Scientist: The target is a YbaB/EbfC family DNA-binding protein from Pseudonocardiaceae, possibly just one domain of it. The binder is a 74-residue minibinder.

Target sequence: MTEQPQWLADLQRRGEEMVRQSRQAQEELAELAETAASADRMVTVTVGANGALRQLTIDDRAMRRSGAELAATITQLAGRAQAAAARRAVRVVEPFAGEEGMEFLRSQLPPEDDEDGGAEQGSARGRDRRDDDDDPPQSFLRPAH

Starting design: SPSLLRPILRIIYRYAIRRYIRIVRRELRRRDRDERRSRSDRSRRGRSRRRRRLLRVLLIIFIERLRRVYRLSQ

Predicted complex (target, then binder):
Amino acid sequence: MTEQPQWLADLQRRGEEMVRQSRQAQEELAELAETAASADRMVTVTVGANGALRQLTIDDRAMRRSGAELAATITQLAGRAQAAAARRAVRVVEPFAGEEGMEFLRSQLPPEDDEDGGAEQGSARGRDRRDDDDDPPQSFLRPAH
Amino acid sequence: SPSLLRPILRIIYRYAIRRYIRIVRRELRRRDRDERRSRSDRSRRGRSRRRRRLLRVLLIIFIERLRRVYRLSQ
Repeated sequence: MTEQPQWLADLQRRGEEMVRQSRQAQEELAELAETAASADRMVTVTVGANGALRQLTIDDRAMRRSGAELAATITQLAGRAQAAAARRAVRVVEPFAGEEGMEFLRSQLPPEDDEDGGAEQGSARGRDRRDDDDDPPQSFLRPAH
Repeated sequence: SPSLLRPILRIIYRYAIRRYIRIVRRELRRRDRDERRSRSDRSRRGRSRRRRRLLRVLLIIFIERLRRVYRLSQ
């Protein structure tokens, strides 16, 4: 009679494999990054798996826009990047999450076919006013605060 | 849009523990069933008690290794 039966050794091996897979998934999440860019590529937002902002770039030419327009663009890009990051993160943990866990995670994701953001962004806005002279915001567009 | 990372890490941890416990319990039931047909009651009880003790130790080791993975991710 062996001191370590085969069935016990098999259980130990399966446990070690599950620990390794958990570590591997955590490493994939730590390296995950998603970037969204405006249609004119003047603004980009990069986020990690936790949704935290890792990088924001704004081309100087985008500074001709009003503060309100720029803020709306950044917010939309962040939402888009965060949704994409969340979807990738859910796929990383799919082998670990049971049906209950996957249902919960999917309920936290926005719908994939959010047309409002894309349709308004992608319409005939290609005729931007990138004049080198100036970007005259509407007079008195600064909020009264 | 808030971070899902912490809930995701908890799901990995919790699910791995529950799944491994289920696997161990299934194997324990198989061993108990197989031995009922071939052994005396006294010998069977002794081996079952030893087997449960070994599996408890295995579970403790598994859970502790998973906790280390979870702590390192924080």

Where does it sit?

Colleague: Its two helices lie along the target's first helix, also reaching a loop at target Asn50 and the helical stretch around target Val93. Structures and outcomes here are all predictions, with no measured affinities behind them.

Scientist: The first trial mutates binder Tyr20 to Ile, Glu27 to Pro and Arg65 to His. Tyr20 hydrogen-bonds to the target's Leu11 backbone, Glu27 touches target Trp7 and Leu11, and Arg65 forms a salt bridge with target Glu16. Does this variant enhance binding?

Colleague: No, predicted binding falls sharply, and no reliable pose emerges. Ile cannot make that hydrogen bond, His is mostly uncharged and proline disrupts helices, so any of them could be responsible.

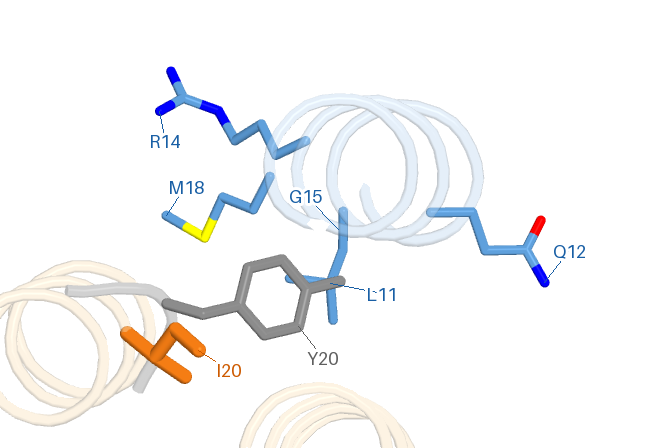
Tyr20 to Ile near target Leu11, Gly15 and Met18, with the old side chain gray, the new one orange and target residues blue. Each close-up shows one of several predicted models, with close polar atoms joined by dashes; some don't hold up in repeat predictions, and the text doesn't count them.

Scientist: Back on the starting design, take Ile12 to Leu and Arg22 to Ala. Ile12 rests on target Val93 and Phe96, while Arg22 has no lasting contact. Does that strengthen the hold?

Colleague: Yes, predicted binding strengthens, and this becomes the working design. Leu12 keeps the same partners, Ala22 grazes target Asp133, and binder Tyr70 gains a hydrogen bond to target Ser22. Leucine may fit the hydrophobic patch better, though both mutations also favor a helix.

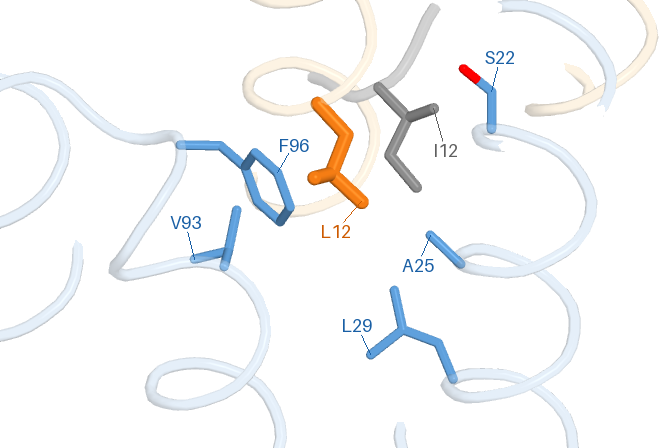
Ile12 to Leu beside target Val93 and Phe96.

Scientist: Now Leu4 to Phe, Val69 to Leu and Tyr70 to Ile. Leu4 lies against target Gln108 and Leu109, Val69 against target Ser22 and Arg23, and Tyr70 against target Ser22 and Gln26. Help, hindrance or neither?

Colleague: A predicted hindrance. Leu69 keeps its partners, but Phe4 only brushes target Asn50, and Ile70 loses both packing and hydrogen bond. Those losses are the likelier causes.

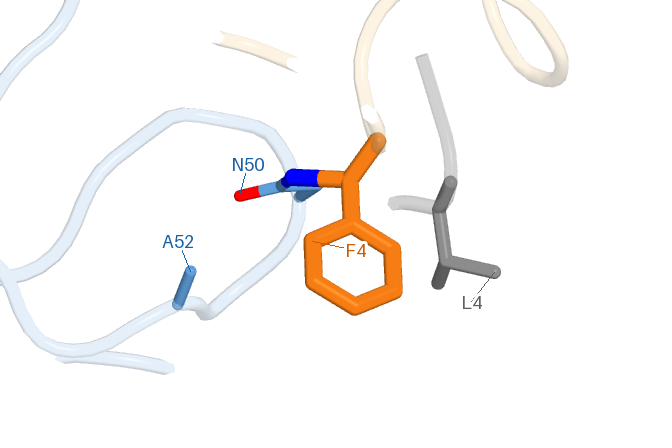
Leu4 to Phe near target Asn50 and Ala52, with the old binder laid onto the new pose.

Scientist: What's the verdict on Arg56 to Glu with Val69 to Phe? Arg56 just grazes target Leu141, and Val69 sits on target Ser22 and Arg23.

Colleague: Unfavorable, with weaker predicted binding. Glu56 meets target Leu141, Phe69 lies on target Val19 and Arg23, and the binder shifts, breaking its Tyr70 hydrogen bond. The ring may be too bulky there.

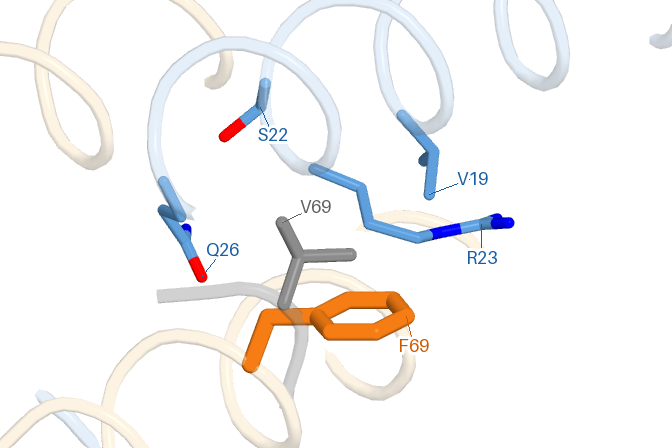
Val69 to Phe among target Val19, Ser22, Arg23 and Gln26.

Scientist: How would you describe the impact of Leu4 to Tyr, Ala22 to Tyr and Leu28 to His? Leu4 contacts target Gln108 and Leu109, while the others skim the target's tail.

Colleague: Negative, the predictions suggest. Tyr4 hydrogen-bonds to target Asn50 and Arg54, the pose moves, and Tyr22 and His28 make no stable contact. The new bonds may not repay the loss of leucine's packing.

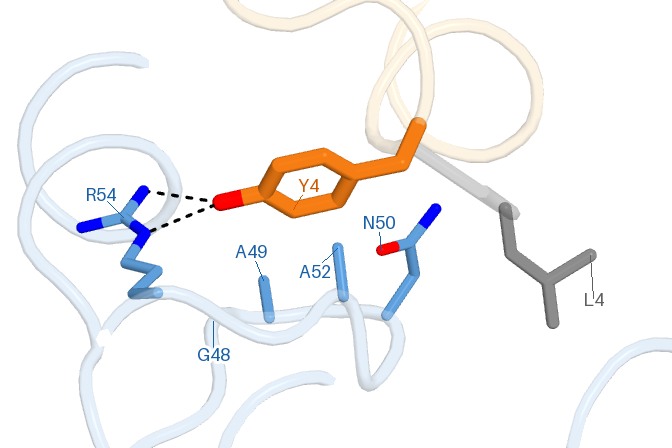
Leu4 to Tyr near target Asn50, Ala52 and Arg54, with the old binder laid onto the new pose.

Scientist: Consider Leu9 to Met, Phe62 to Ile and Leu66 to Tyr. Leu9 brushes target Gln26 and Leu29, Phe62 covers target Gly15, Met18 and Val19, and Leu66 touches that same valine. Is binding enhanced?

Colleague: No, predicted binding is greatly reduced, with no dependable pose. Glycine leaves a flat opening on the target helix, which a ring probably covers better than Ile. Tyr66 might also crowd the site.

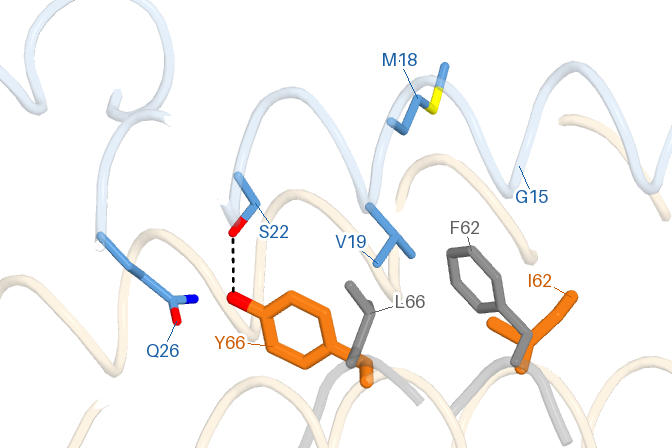
Leu66 to Tyr and Phe62 to Ile near target Gly15, Met18 and Val19.

Scientist: Do Val24 to His, Leu28 to Ile and Arg56 to Ile strengthen the hold? Val24 touches target Leu11, and the others graze target Leu141.

Colleague: No, modelled binding gets weaker. His24 still reaches target Leu11, neither isoleucine holds a contact, and in the shifted pose binder Arg19 leaves target Met18. The contacts point to no single cause.

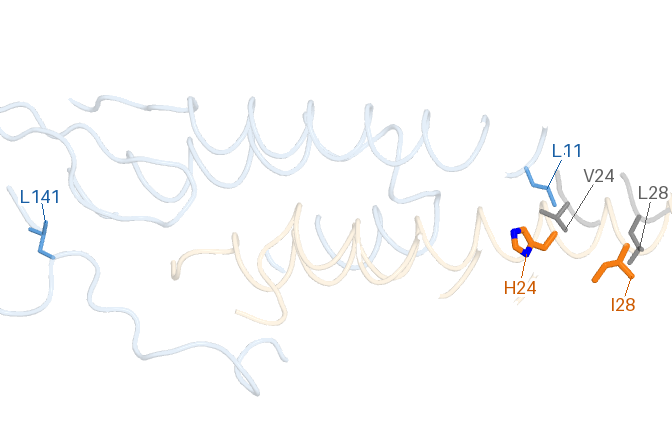
Val24 to His and Leu28 to Ile, with target Leu11 and Leu141.

Scientist: Take Val69 to Tyr and Tyr70 to Phe. Both old residues lean on target Ser22, with Val69 also on target Arg23 and Tyr70 on target Gln26. A help or a hindrance?

Colleague: A large hindrance, by prediction. Tyr69 hydrogen-bonds to target Arg23, but the pose shifts, and Phe70 lacks the hydroxyl that bonded to target Ser22. Bulk at 69 and that missing bond may compound each other.

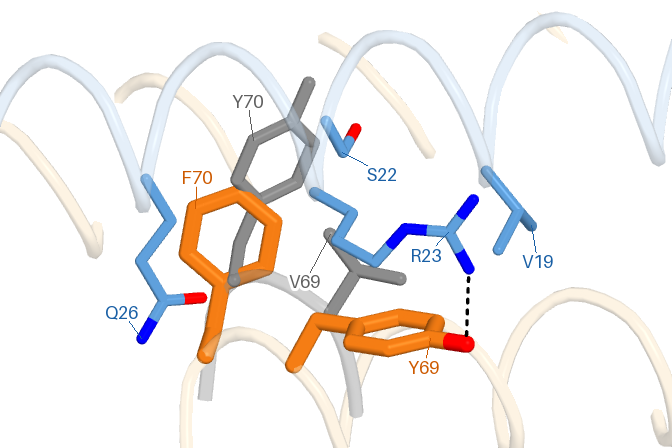
Val69 to Tyr and Tyr70 to Phe near target Val19, Ser22 and Arg23.

Scientist: Your verdict on Arg31 to Asp, Leu59 to Ala and Arg65 to Gln? Arg31 lies on target Trp7 and Arg65 on target Val19, while Leu59 has no regular target partner.

Colleague: Strongly unfavorable, with much weaker computed binding. Asp31 leaves the tryptophan, Gln65 scarcely reaches the valine, and the binder moves. Losing positive charge near target Glu16 may matter, and Ala59 could loosen the binder's own fold.

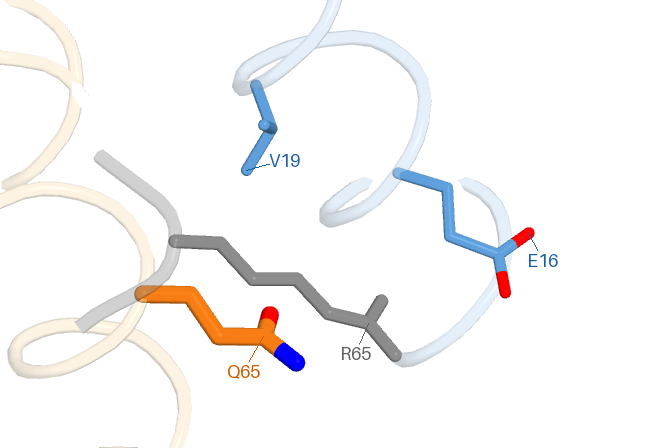
Arg65 to Gln beside target Glu16 and Val19.

Scientist: What is the impact of Arg56 to Trp and Phe62 to Gln? Arg56 skims target Leu141, and Phe62 spans target Gly15, Met18 and Val19.

Colleague: Very negative in the prediction. Trp56 finds no lasting partner. Gln62 hydrogen-bonds to the target's Gly15 backbone but abandons the methionine and valine, and binder Tyr20 loses its hydrogen bond. A polar contact seems a poor substitute for hydrophobic cover.

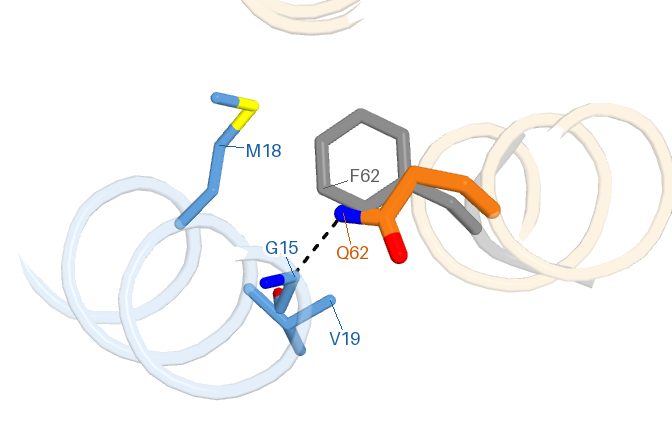
Phe62 to Gln near target Gly15, Met18 and Val19.

Scientist: Does the variant with Tyr15 to Gln, Arg31 to Gln and Arg51 to Asn enhance binding? Tyr15 rests on target Phe96, and both arginines on target Trp7.

Colleague: Yes, it enhances predicted binding and becomes the working design. Gln15 meets target Ala97, Asn51 stays on the tryptophan and Gln31 grazes it. The pose shifts, bringing binder Leu58 onto target Leu8. Smaller side chains may let the helices settle, but no mutation can be credited alone.

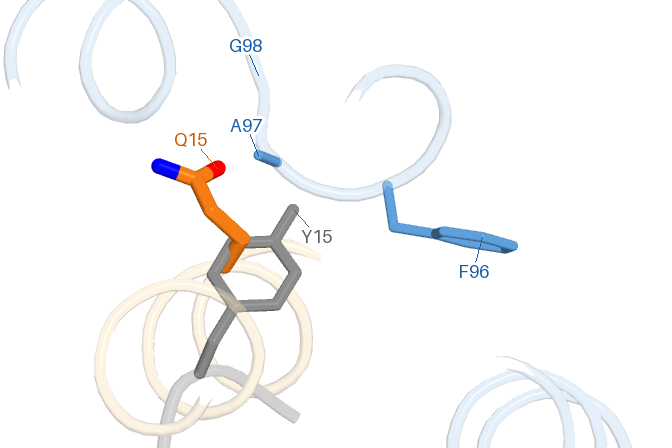
Tyr15 to Gln beside target Phe96 and Ala97.

Scientist: Do Arg19 to Val and Phe62 to Trp strengthen the hold? Arg19 brushes target Met18 and Phe96, and Phe62 still covers target Gly15, Met18 and Val19.

Colleague: No, binding is predicted to weaken. Binder Val19 loses contact, and Trp62 leaves target Met18 while reaching target Gln12 and Glu16. The binder shifts, and its Arg65 comes off target Val19, so the larger ring may not fit.

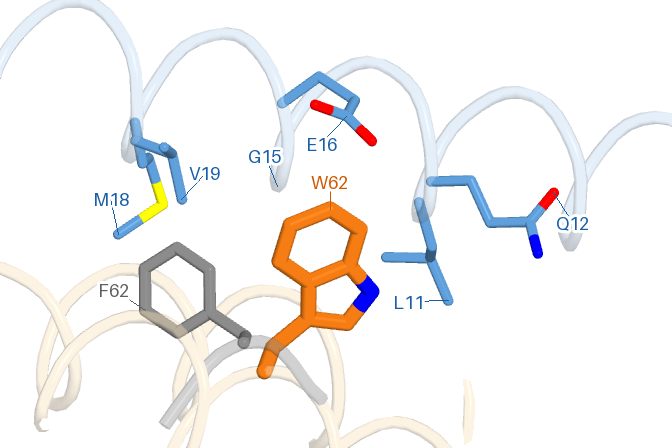
Phe62 to Trp among target Gln12, Gly15, Glu16, Met18 and Val19.

Scientist: Now Ser3 to Glu, and Leu12 back to Ile. Ser3 grazes target Asn50, and Leu12 sits on target Val93 and Phe96. Help, hindrance or neither?

Colleague: A hindrance, as modelled. Glu3 holds no contact. Ile12 keeps its partners and adds target Ser22, but the pose moves and binder Gln15 leaves target Ala97. That again suggests leucine's shape suits position 12, though neither comparison isolates it.

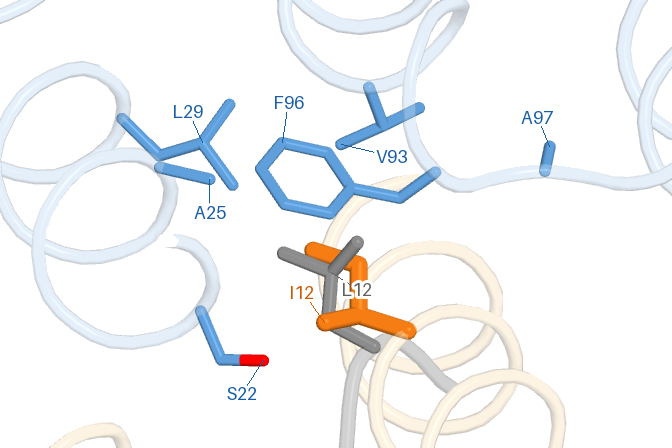
Leu12 to Ile near target Ser22, Val93 and Phe96.

Scientist: What's the verdict on Pro7 to Phe and Gln15 to Ser? Pro7 hardly reaches target Phe104, and Gln15 touches target Ala97.

Colleague: Neutral. Predicted binding is about the same, so the working design stays. Phe7 settles on target Phe104 and Leu105, but Ser15 only skims target Phe96, and binder Leu4 leaves target Leu109. Gains and losses may cancel.

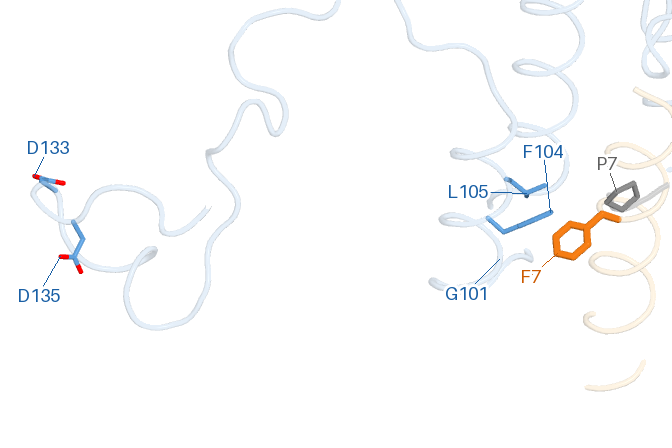
Pro7 to Phe beside target Phe104 and Leu105.

Scientist: How would you describe Ser3 to Asn with Leu4 to His? Ser3 brushes target Asn50, and Leu4 nestles against target Ala86, Gln108 and Leu109.

Colleague: Negative, going by the prediction. Asn3 has no stable partner, and His4 leaves leucine's site to hydrogen-bond with target Asn50. Phe and Tyr also ended up by that loop, suggesting rings don't fit where leucine does.

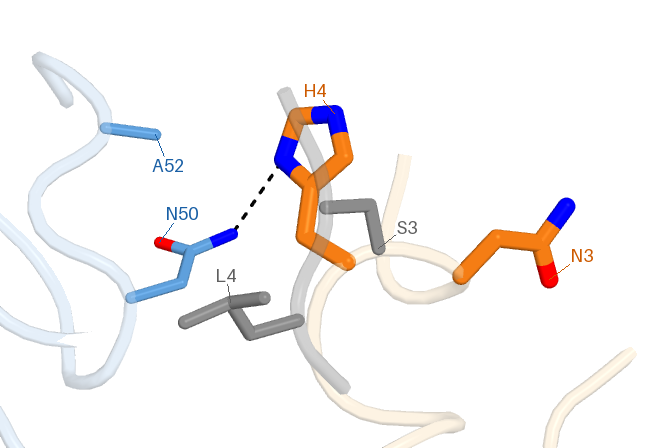
Leu4 to His and Ser3 to Asn near target Asn50 and Ala52, with the old binder laid onto the new pose.

Scientist: Do Ile11 to Leu and Tyr70 to Trp enhance binding? Ile11 contacts target Ala97, Gly101 and Leu105, and Tyr70 hydrogen-bonds to target Ser22.

Colleague: No, they reduce computed binding. Binder Leu11 loses target Ala97, and Trp70 adds packing on target Ala25 but forfeits the hydrogen bond. Either loss could explain it.

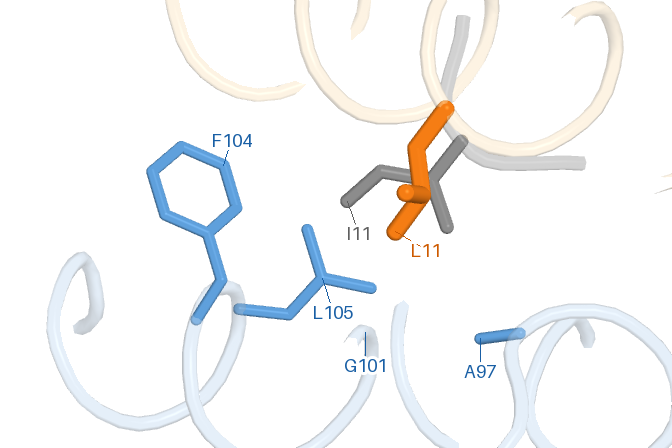
Ile11 to Leu near target Ala97, Gly101 and Leu105.

Scientist: What of Leu12 to Glu and Arg65 to Tyr? Leu12 lies on target Val93 and Phe96, and Arg65 pairs with target Glu16. Is the hold stronger?

Colleague: No, predicted binding is far weaker, and no credible pose remains. Glu would put a charge on a hydrophobic patch and Tyr cannot form the salt bridge, so both probably cost something.

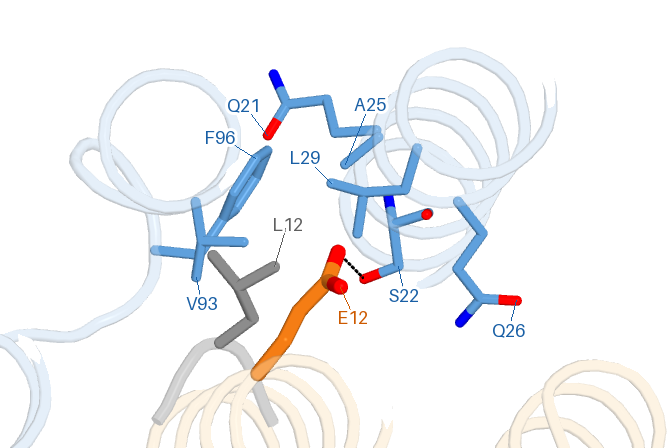
Leu12 to Glu near target Leu29, Val93 and Phe96.

Scientist: And Pro7 to Lys, Val24 to Gln and Val69 to Leu? Pro7 grazes target Phe104, Val24 now has no firm contact, and Val69 touches target Ser22, Arg23 and Gln26. Help or hindrance?

Colleague: Neither, really, in the prediction, so they aren't kept. Lys7 lies on target Phe104 and hydrogen-bonds to target Gln108, Gln24 stays free, and Leu69 loses target Gln26. Binder Arg65 also nears target Arg23, and that repulsion may offset any gain.

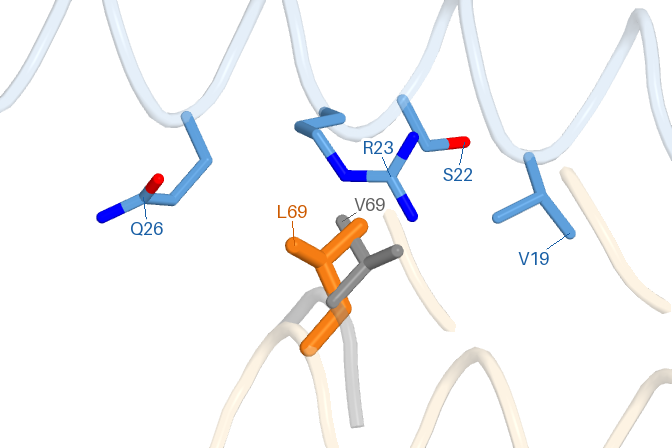
Val69 to Leu near target Ser22, Arg23 and Gln26.

Scientist: Which design is best overall?

Colleague: The one carrying Ile12 to Leu, Arg22 to Ala, Tyr15 to Gln, Arg31 to Gln and Arg51 to Asn. It is predicted to bind far better than the start, with a confidently modelled interface.

Final design: SPSLLRPILRILYRQAIRRYIAIVRRELRRQDRDERRSRSDRSRRGRSRRNRRLLRVLLIIFIERLRRVYRLSQ

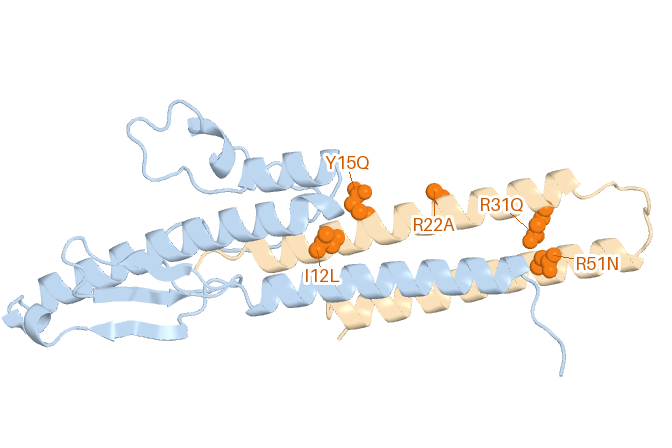
The final complex, with the target pale blue, the binder pale orange and side chains that differ from the start as orange spheres.

Scientist: So what does this target want from a binder?

Colleague: The predictions favor aliphatic side chains along the binder's first helix: Leu4 by target Leu109, Ile8 and Leu12 on target Val93, and Ile11 by target Leu105. On the target's first helix, they favor binder Phe62 over Gly15, Met18 and Val19, with binder Leu58 on Leu8 and Leu11. Polar anchors come from binder Tyr20 to the target's Leu11 backbone, Arg65 to target Glu16 and Tyr70 to target Ser22. Modest polar residues suit binder positions 15, 31 and 51, while position 7 appears tolerant.

Mutations came in groups, so individual preferences are inferences. Still, the predictions argue against rings at binder positions 4 and 69, charge at 12, replacing Phe62 or the polar anchors, and trading hydrophobic packing for a new hydrogen bond.